# Nanobody variants against Phocaeicola GldH

The target is the gliding motility-associated lipoprotein GldH from Phocaeicola, or possibly one domain of it: MAANTHIGSLSKQYHLSLLRPVPLDGWDKSDTLVYTLPNSIPTGNYEAEIGIRYQESYPYRDIWLEVSHNTKDTLTYVTDTLQLFLVDEAGNKTGNGLCGLYQCDLPYKASIPIRTEGSARTFRIVHIMTDNPLTGISDIGIRLRKPENQ

The starting binder is a nanobody (VHH): QVQLQESGGGLVQAGGSLRLSCTTSGFTSDSILLSWFRQAPGEEREFVGAIRWGGNYEDYADSVKGRFTISRDNAKNTFYLQMNSLKTEDTAVYYCAARGLGLPISYGAEENEYWGQGTQVTVSS

In silico complex, binder last:
Amino acid sequence: MAANTHIGSLSKQYHLSLLRPVPLDGWDKSDTLVYTLPNSIPTGNYEAEIGIRYQESYPYRDIWLEVSHNTKDTLTYVTDTLQLFLVDEAGNKTGNGLCGLYQCDLPYKASIPIRTEGSARTFRIVHIMTDNPLTGISDIGIRLRKPENQ
Amino acid sequence: QVQLQESGGGLVQAGGSLRLSCTTSGFTSDSILLSWFRQAPGEEREFVGAIRWGGNYEDYADSVKGRFTISRDNAKNTFYLQMNSLKTEDTAVYYCAARGLGLPISYGAEENEYWGQGTQVTVSS
């Protein structure tokens, strides 16, 4: 489902935008979200963002994730621990809100190498919040964009 | 088993200073949120400030900003509340508390999993 875009805002153009729903009754820590890159994604260095769609009832200012990827070498996963803030320092939601549902795209890495072609180039995402299951999250996505003048 | 124990309370004159300690044990992660709350007689527990163990996150209630500072000593498994420029309205039982990952939008007492027994701070005029 396409993200909501307000008329007055400019959206980034992504080479890839993969969004996965989280189960309605909550996101279990054992539920690994797996994102396999299509074969059409060329090698190169990509900016990466995490897309998060969450409900007004989500009770935290942040979300903690582990993100793993094997895009440089399909035999080796690199794992990153992320703290991503959904509110600014004043407590205001940083995403676009509509009817109690917010969506935001948060920086993950300025440059992720994608060096292999074709085979199972994968991102994996789990949450590491204290809550289990974690409620209030509806979708998690991975977004990749090649910077201009690549 | 997770345990928290406060110490350092006592009687102090207004304008004075006092440092509280909270010794922690039984935590298996250094990514927890440690908080100070206080409770005056007849009132609910009130948020004072928080620090994330292993990070640079700190936050304080408006009523204590600039006067109170939270710090930690990881080697001693202890975090501190340095209280300066004390006022009589700071009189309360002070509690340390802990929860895991996640920074609550509201620092209500209900958001904490573990509590110490409390230490009395009395500020005389």
């Amino acid at each position: 489902m396409a993200a909501n875009t307000h008329i007055g805002s400019l959206s980034k153009q992504y080479h890839l935008s993969l969004l996965r729903p989280v189960p309605l009754d909550g996101w279990d820590k054992s539920d690994t979200l797996v994102y396999t890159l299509p074969n059409s994604i060329p090698t190169g260095n990509y900016e990466a963002e995490i897309g998060i769609r969450y409900q007004e009832s989500y009770p935290y200012r942040d979300i903690w994730l582990e993100v793993s990827h094997n895009t440089k070498d399909t035999l080796t996963y690199v794992t990153d621990t992320l703290q991503l803030f959904l509110v600014d320092e004043a407590g205001n939601k940083t995403g676009n809100g509509l009817c109690g549902l917010y969506q935001c795209d948060l920086p993950y890495k300025a440059s992720i190498p994608i060096r292999t072609e074709g085979s199972a180039r994968t991102f994996r995402i789990v949450h590491i919040m204290t809550d289990n299951p974690l409620t209030g999250i509806s979708d998690i996505g991975i977004r990749l964009r090649k910077p201009e003048n690549q | 088993q997770v345990q928290l124990q406060e110490s350092g309370g006592g009687l102090v004159q207004a304008g004075g200073s006092l440092r509280l300690s909270c010794t922690t044990s039984g935590f298996t992660s250094d990514s927890i949120l440690l908080s100070w709350f206080r409770q005056a007689p007849g009132e609910e527990r009130e948020f004072v400030g928080a620090i994330r163990w292993g990070g640079n996150y700190e936050d304080y209630a408006d009523s204590v900003k600039g006067r109170f500072t939270i710090s930690r000593d990881n080697a001693k498994n202890t975090f501190y509340l340095q209280m300066n420029s004390l006022k009589t309205e700071d009189t309360a039982v002070y509690y340390c508390a802990a929860r895991g990952l996640g920074l609550p939008i509201s620092y209500g007492a209900e958001e904490n999993e573990y509590w110490g027994q409390g230490t009395q701070v009395t500020v005389s005029s």

The site combines strand residues D62, W64 and F85 of the target with its loop segments P59 to R61 and I128 to D131. The binder's CDR3 loop reaches across these, while CDR2 meets target R61 and W64. Numbering is sequential along each chain and follows no antibody scheme. All structures and binding outcomes here are computed predictions, with no affinity measurements behind them.

## Round 1: R99G + G102M

R99G + G102M scores below the starting design. Binder R99 forms a hydrogen bond with target Y60 and a salt bridge with target D131, and glycine has no side chain for either job. Methionine adds bulk where binder G102 lies close to the target. The variant has no reliable bound model, and either replacement could be responsible.

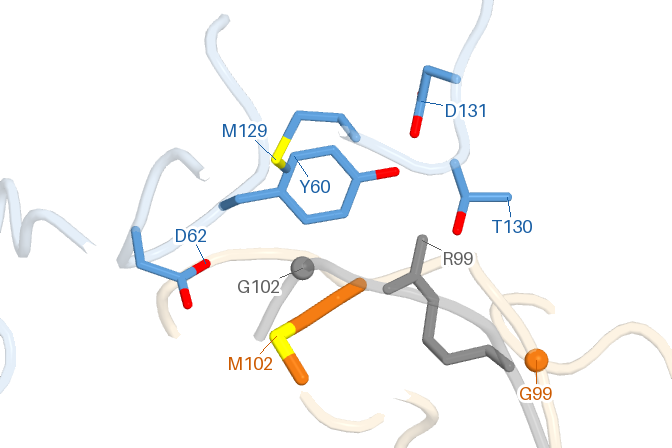
R99G + G102M laid onto the earlier pose, with old side chains in gray, new ones in orange and target Y60, D62, M129, T130 and D131 in blue. These views use one predicted model apiece and draw its polar contacts as dashes; the discussion ignores those that don't recur across predictions.

## Round 2: Y57V + E113Y

Y57V + E113Y is predicted to weaken binding relative to the start. In CDR2, Y57 hydrogen-bonds to target R61, which valine's short, nonpolar side chain cannot do. CDR3 residue E113 only grazes target T130. The missing bond is a plausible cause, but the variant's placement is uncertain and neither replacement is tested alone.

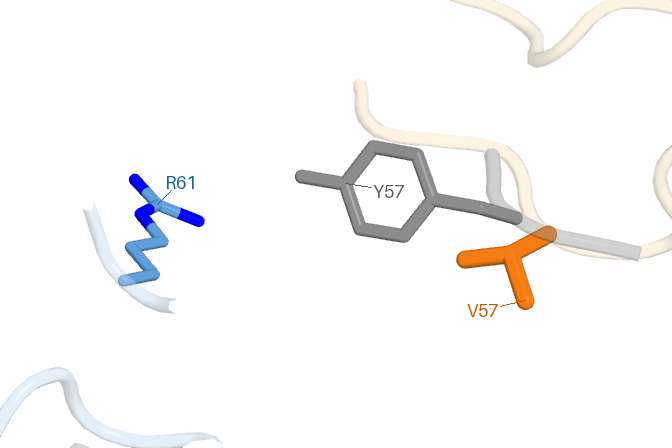
Y57V laid onto the earlier pose, beside target R61.

## Round 3: L101H + I105D

With L101H + I105D, the design scores below the start. In CDR3, L101 rests against target W64 and I128, and I105 against target P59 and Y60. Histidine is more polar than leucine and aspartate is charged, so both probably suit these nonpolar surfaces less well. Their new contacts cannot be assigned with confidence.

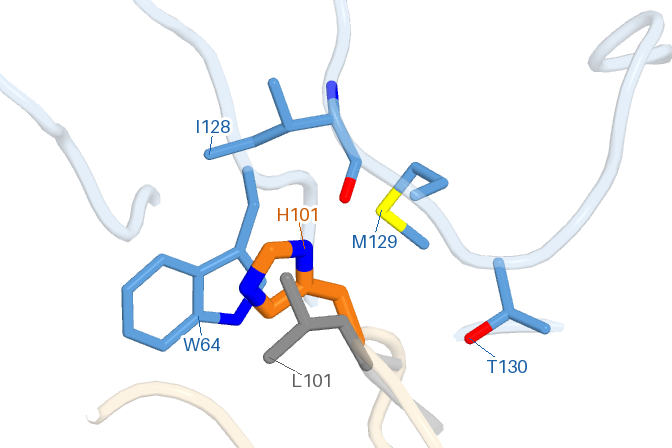
L101H with target W64, I128, M129 and T130.

## Round 4: G102F + P104Q

Predicted binding weakens with G102F + P104Q. Binder G102 lightly touches target Y60, D62, W64 and M129, which may leave little room for a ring. The backbone of binder P104 hydrogen-bonds to target R61. Glutamine could keep such a bond but would loosen the loop. No dependable complex emerges to test either idea.

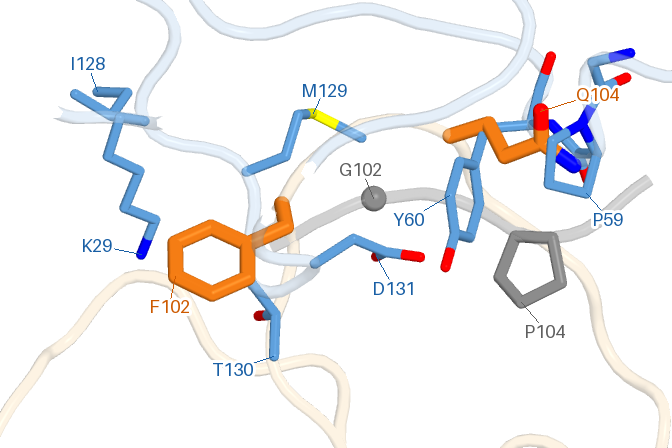
G102F + P104Q laid onto the earlier pose, with target residues including P59, Y60 and M129.

## Round 5: G100Y

G100Y alone scores below the starting design. CDR3 residue G100 makes only glancing contact with target T130, and the tyrosine variant cannot be placed reliably. A ring adds bulk and restricts the backbone, but the contacts do not explain the loss in this sequence.

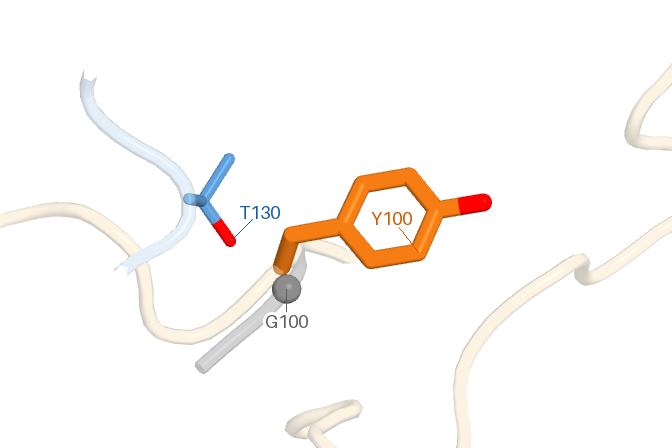
G100Y laid onto the earlier pose, beside target T130.

## Round 6: G102A + L103D

G102A + L103D is predicted to weaken binding. Binder L103 lies against target R61, D62 and F85, and its backbone hydrogen-bonds to R61 and D62. Aspartate would give up nonpolar surface and bring a negative charge near target D62. That is an inference from the starting complex, since the variant's is uncertain, and the added methyl at binder position 102 may also matter.

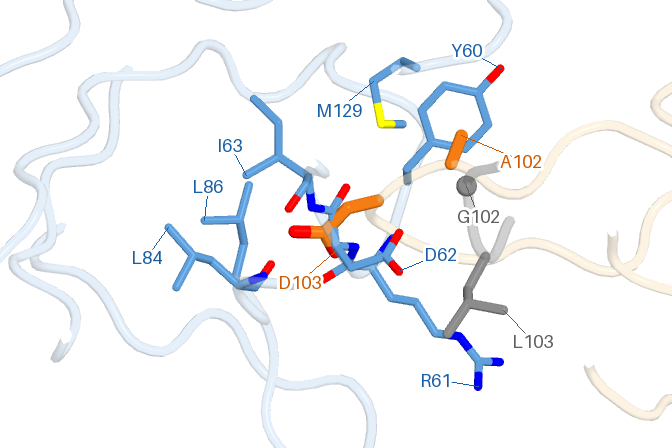
G102A + L103D laid onto the earlier pose, with target residues including Y60, R61, D62 and M129.

## Round 7: R52Y + G102W

The R52Y + G102W variant scores below the start. CDR2 residue R52 leans on target W64, which binder G102 also brushes. Aromatic rings at both positions might crowd this area, especially where tryptophan replaces glycine. There is no trustworthy model of the new contacts, and the effects cannot be separated.

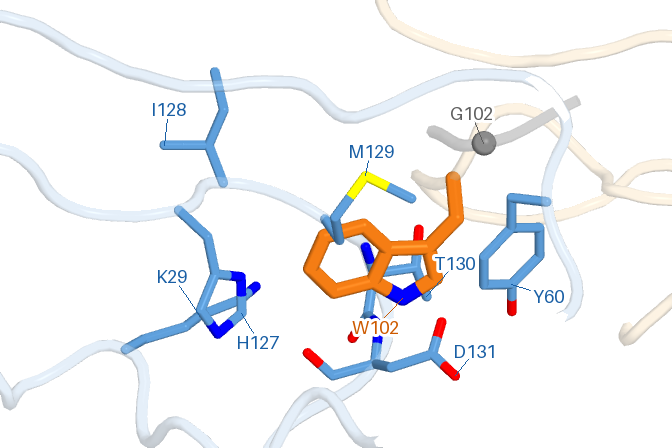
G102W laid onto the earlier pose, with target K29, Y60 and H127 to D131.

## Round 8: D59S + R99Q

Together, D59S + R99Q is expected to weaken binding. Binder D59, in CDR2, forms a salt bridge with target R61, as binder R99 does with target D131. Serine and glutamine are polar but uncharged, so lost electrostatic attraction may explain the result. How the variant would sit on the target is unresolved.

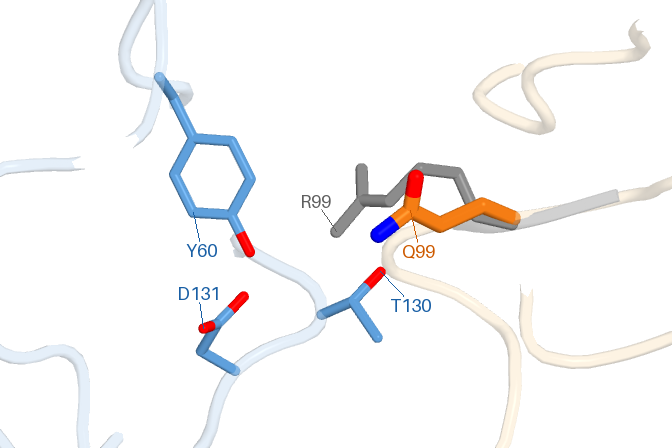
R99Q laid onto the earlier pose, with target Y60, T130 and D131.

## Round 9: S29T

S29T scores below the starting design. Binder S29, in CDR1, has no consistent contact with the target, so contacts offer no explanation. Even this added methyl leaves the complex uncertain. That suggests the starting prediction is fragile, and that losses against it say only a limited amount about local chemistry.

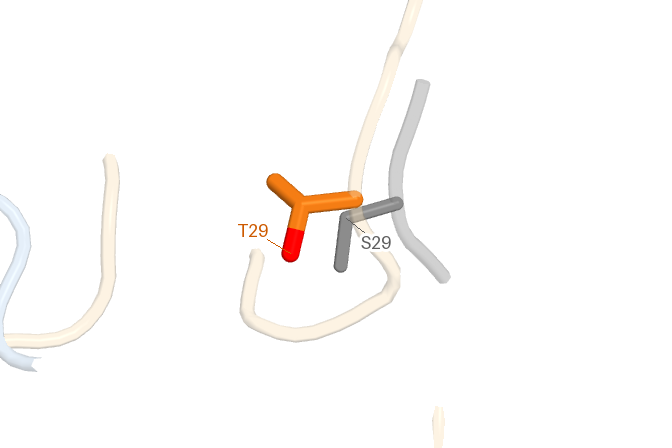
S29T laid onto the earlier pose, with no target residue near enough to draw.

## Round 10: D59K + P104L

D59K + P104L is predicted to weaken binding, leaving the start as the best design so far. Binder D59 and the backbone of binder P104 both engage target R61. Lysine would turn a charge attraction into repulsion, and leucine would remove proline's restraint on CDR3. Either could contribute, but no convincing bound arrangement is available to check.

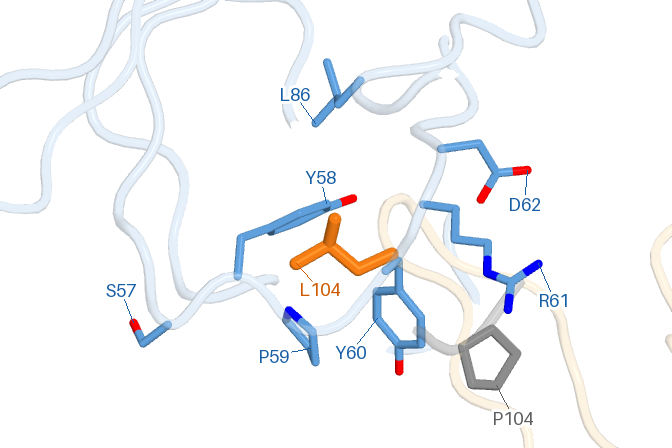
P104L laid onto the earlier pose, with target S57 to D62 and L86.

## Round 11: R52M

R52M is predicted to strengthen binding and becomes the best design so far. Where arginine packs against target W64, methionine reaches both W64 and I128. An uncharged, flexible chain probably suits this hydrophobic patch better.

The interface also shifts elsewhere. Binder S31 gains hydrogen bonds to target K29 and, through its backbone, T130, while binder Y57 settles against target W64. The salt bridge from binder D59 to target R61 disappears, as does the hydrogen bond from binder R99 to target Y60, so neither appears essential.

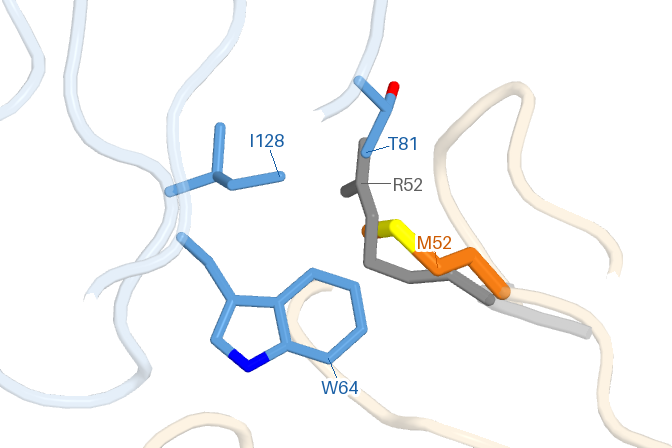
R52M with target W64, T81 and I128, the old binder laid onto the new pose.

## Round 12: G100Y + E111R

Added to the R52M design, G100Y + E111R scores above it, and both replacements are carried forward. Binder Y100 packs against target T130, which glycine only skims, while binder M52 loses its contact with target I128. CDR3 position 111 has no lasting target contact before or after.

G100Y alone scores below the start in round 5, so its effect seems to depend on context. The difference could come from M52, from the charge reversal at 111, or from both.

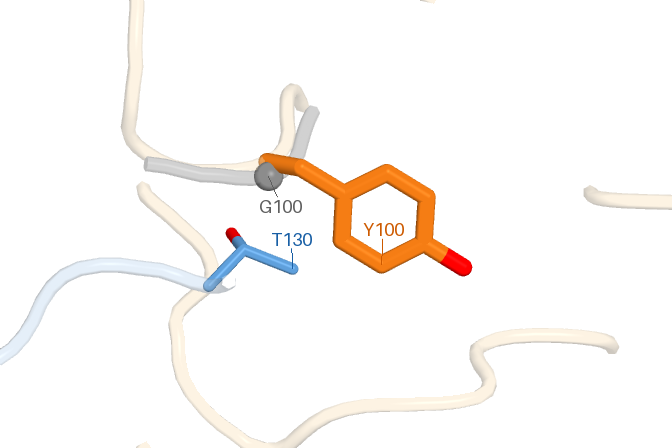
G100Y beside target T130.

## Round 13: G102Y + L103D

G102Y + L103D scores far below the best design so far. Tyrosine puts a large ring where binder G102 just meets target Y60, D62, W64 and M129. Aspartate replaces the leucine that covers target R61, D62 and F85. The variant has no credible placement. Crowding and a poorly placed charge would fit the earlier rounds, though neither is isolated.

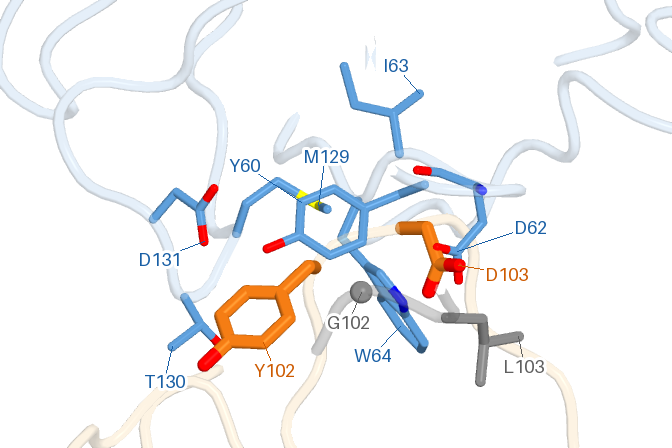
G102Y + L103D laid onto the earlier pose, with target residues including Y60, D62, W64 and M129.

## Round 14: L33T + Y57M

L33T + Y57M is predicted to weaken binding greatly. In the best design so far, L33 of CDR1 and Y57 of CDR2 both press against target W64, and Y57 also meets target T81. Threonine is smaller and more polar than leucine, and methionine lacks tyrosine's flat ring. The pair probably erodes the packing around W64, although the new contacts cannot be modelled reliably.

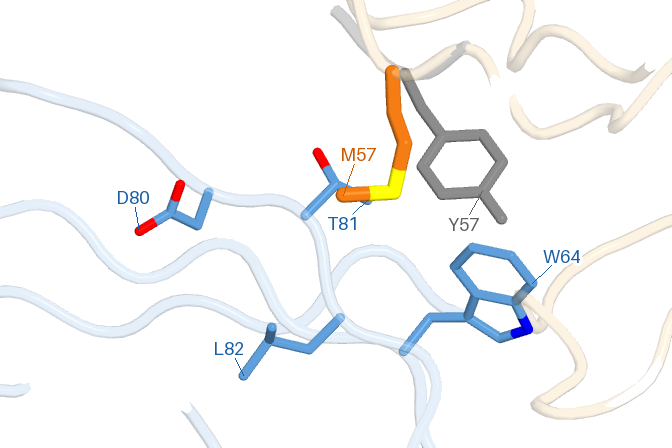
Y57M laid onto the earlier pose, with target W64, D80, T81 and L82.

## Round 15: M52L + I105F

M52L + I105F scores above the best design so far, and both replacements are kept. Binder L52 retains methionine's contact with target W64. Binder F105 keeps isoleucine's packing against target P59, Y60 and R61 and extends it to V87 and K93, though the backbone hydrogen bond with P59 is lost. The ring's wider reach is a plausible source of the gain, but leucine may contribute too.

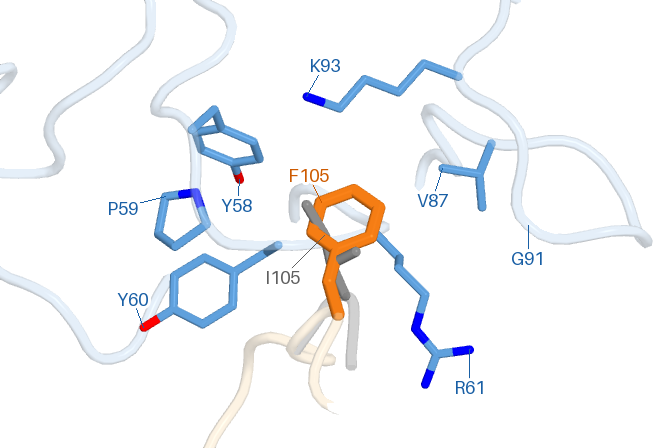
I105F with target Y58 to R61, V87, G91 and K93.

## The resulting design

The best design overall comes from round 15 and scores far above the start, with a confidently predicted interface. Its net replacements are R52L + G100Y + I105F + E111R.

Its sequence is: QVQLQESGGGLVQAGGSLRLSCTTSGFTSDSILLSWFRQAPGEEREFVGAILWGGNYEDYADSVKGRFTISRDNAKNTFYLQMNSLKTEDTAVYYCAARYLGLPFSYGAERNEYWGQGTQVTVSS

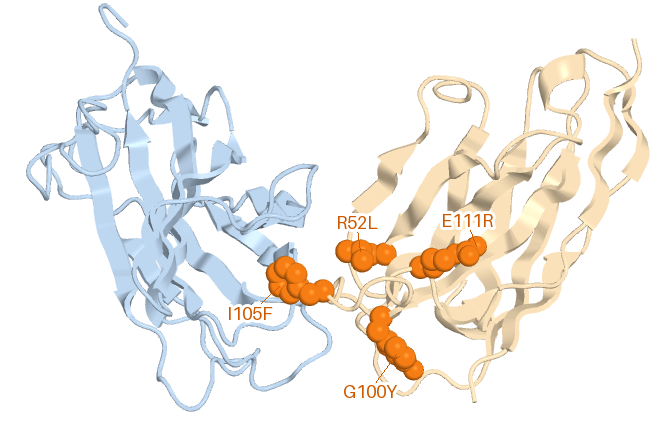
The whole final complex, with the target pale blue, the binder pale orange and side chains that differ from the start as orange spheres.

## What GldH wants from a binder

The predictions favor hydrophobic cover for target W64, supplied by binder L33, L52, Y57 and L101 from all three CDRs. Position 52 gives the cleanest evidence, since exchanging arginine for methionine is enough to improve predicted binding, and leucine serves there in the best design.

In CDR3, they favor leucine at 101 against target W64 and I128, glycine at 102, and leucine at 103 against target R61, D62 and F85. Backbone hydrogen bonds tie this stretch to target R61, D62 and T130. Aromatic residues flank it, with binder Y100 on target T130 and binder F105 spanning target P59 to R61, V87 and K93. Each of these rings scores higher only alongside another replacement. Polar contacts complete the interface, from binder S31 to target K29 and I128 to T130, and from the backbone of binder N56 to target T81.

The predictions disfavor a side chain at binder position 102, polar or charged replacements at 33, 101, 103 and 105, and loss of the ring at 57. These cautions all come from paired replacements, many made on an apparently fragile start, so they describe a pattern more firmly than a rule for any one position.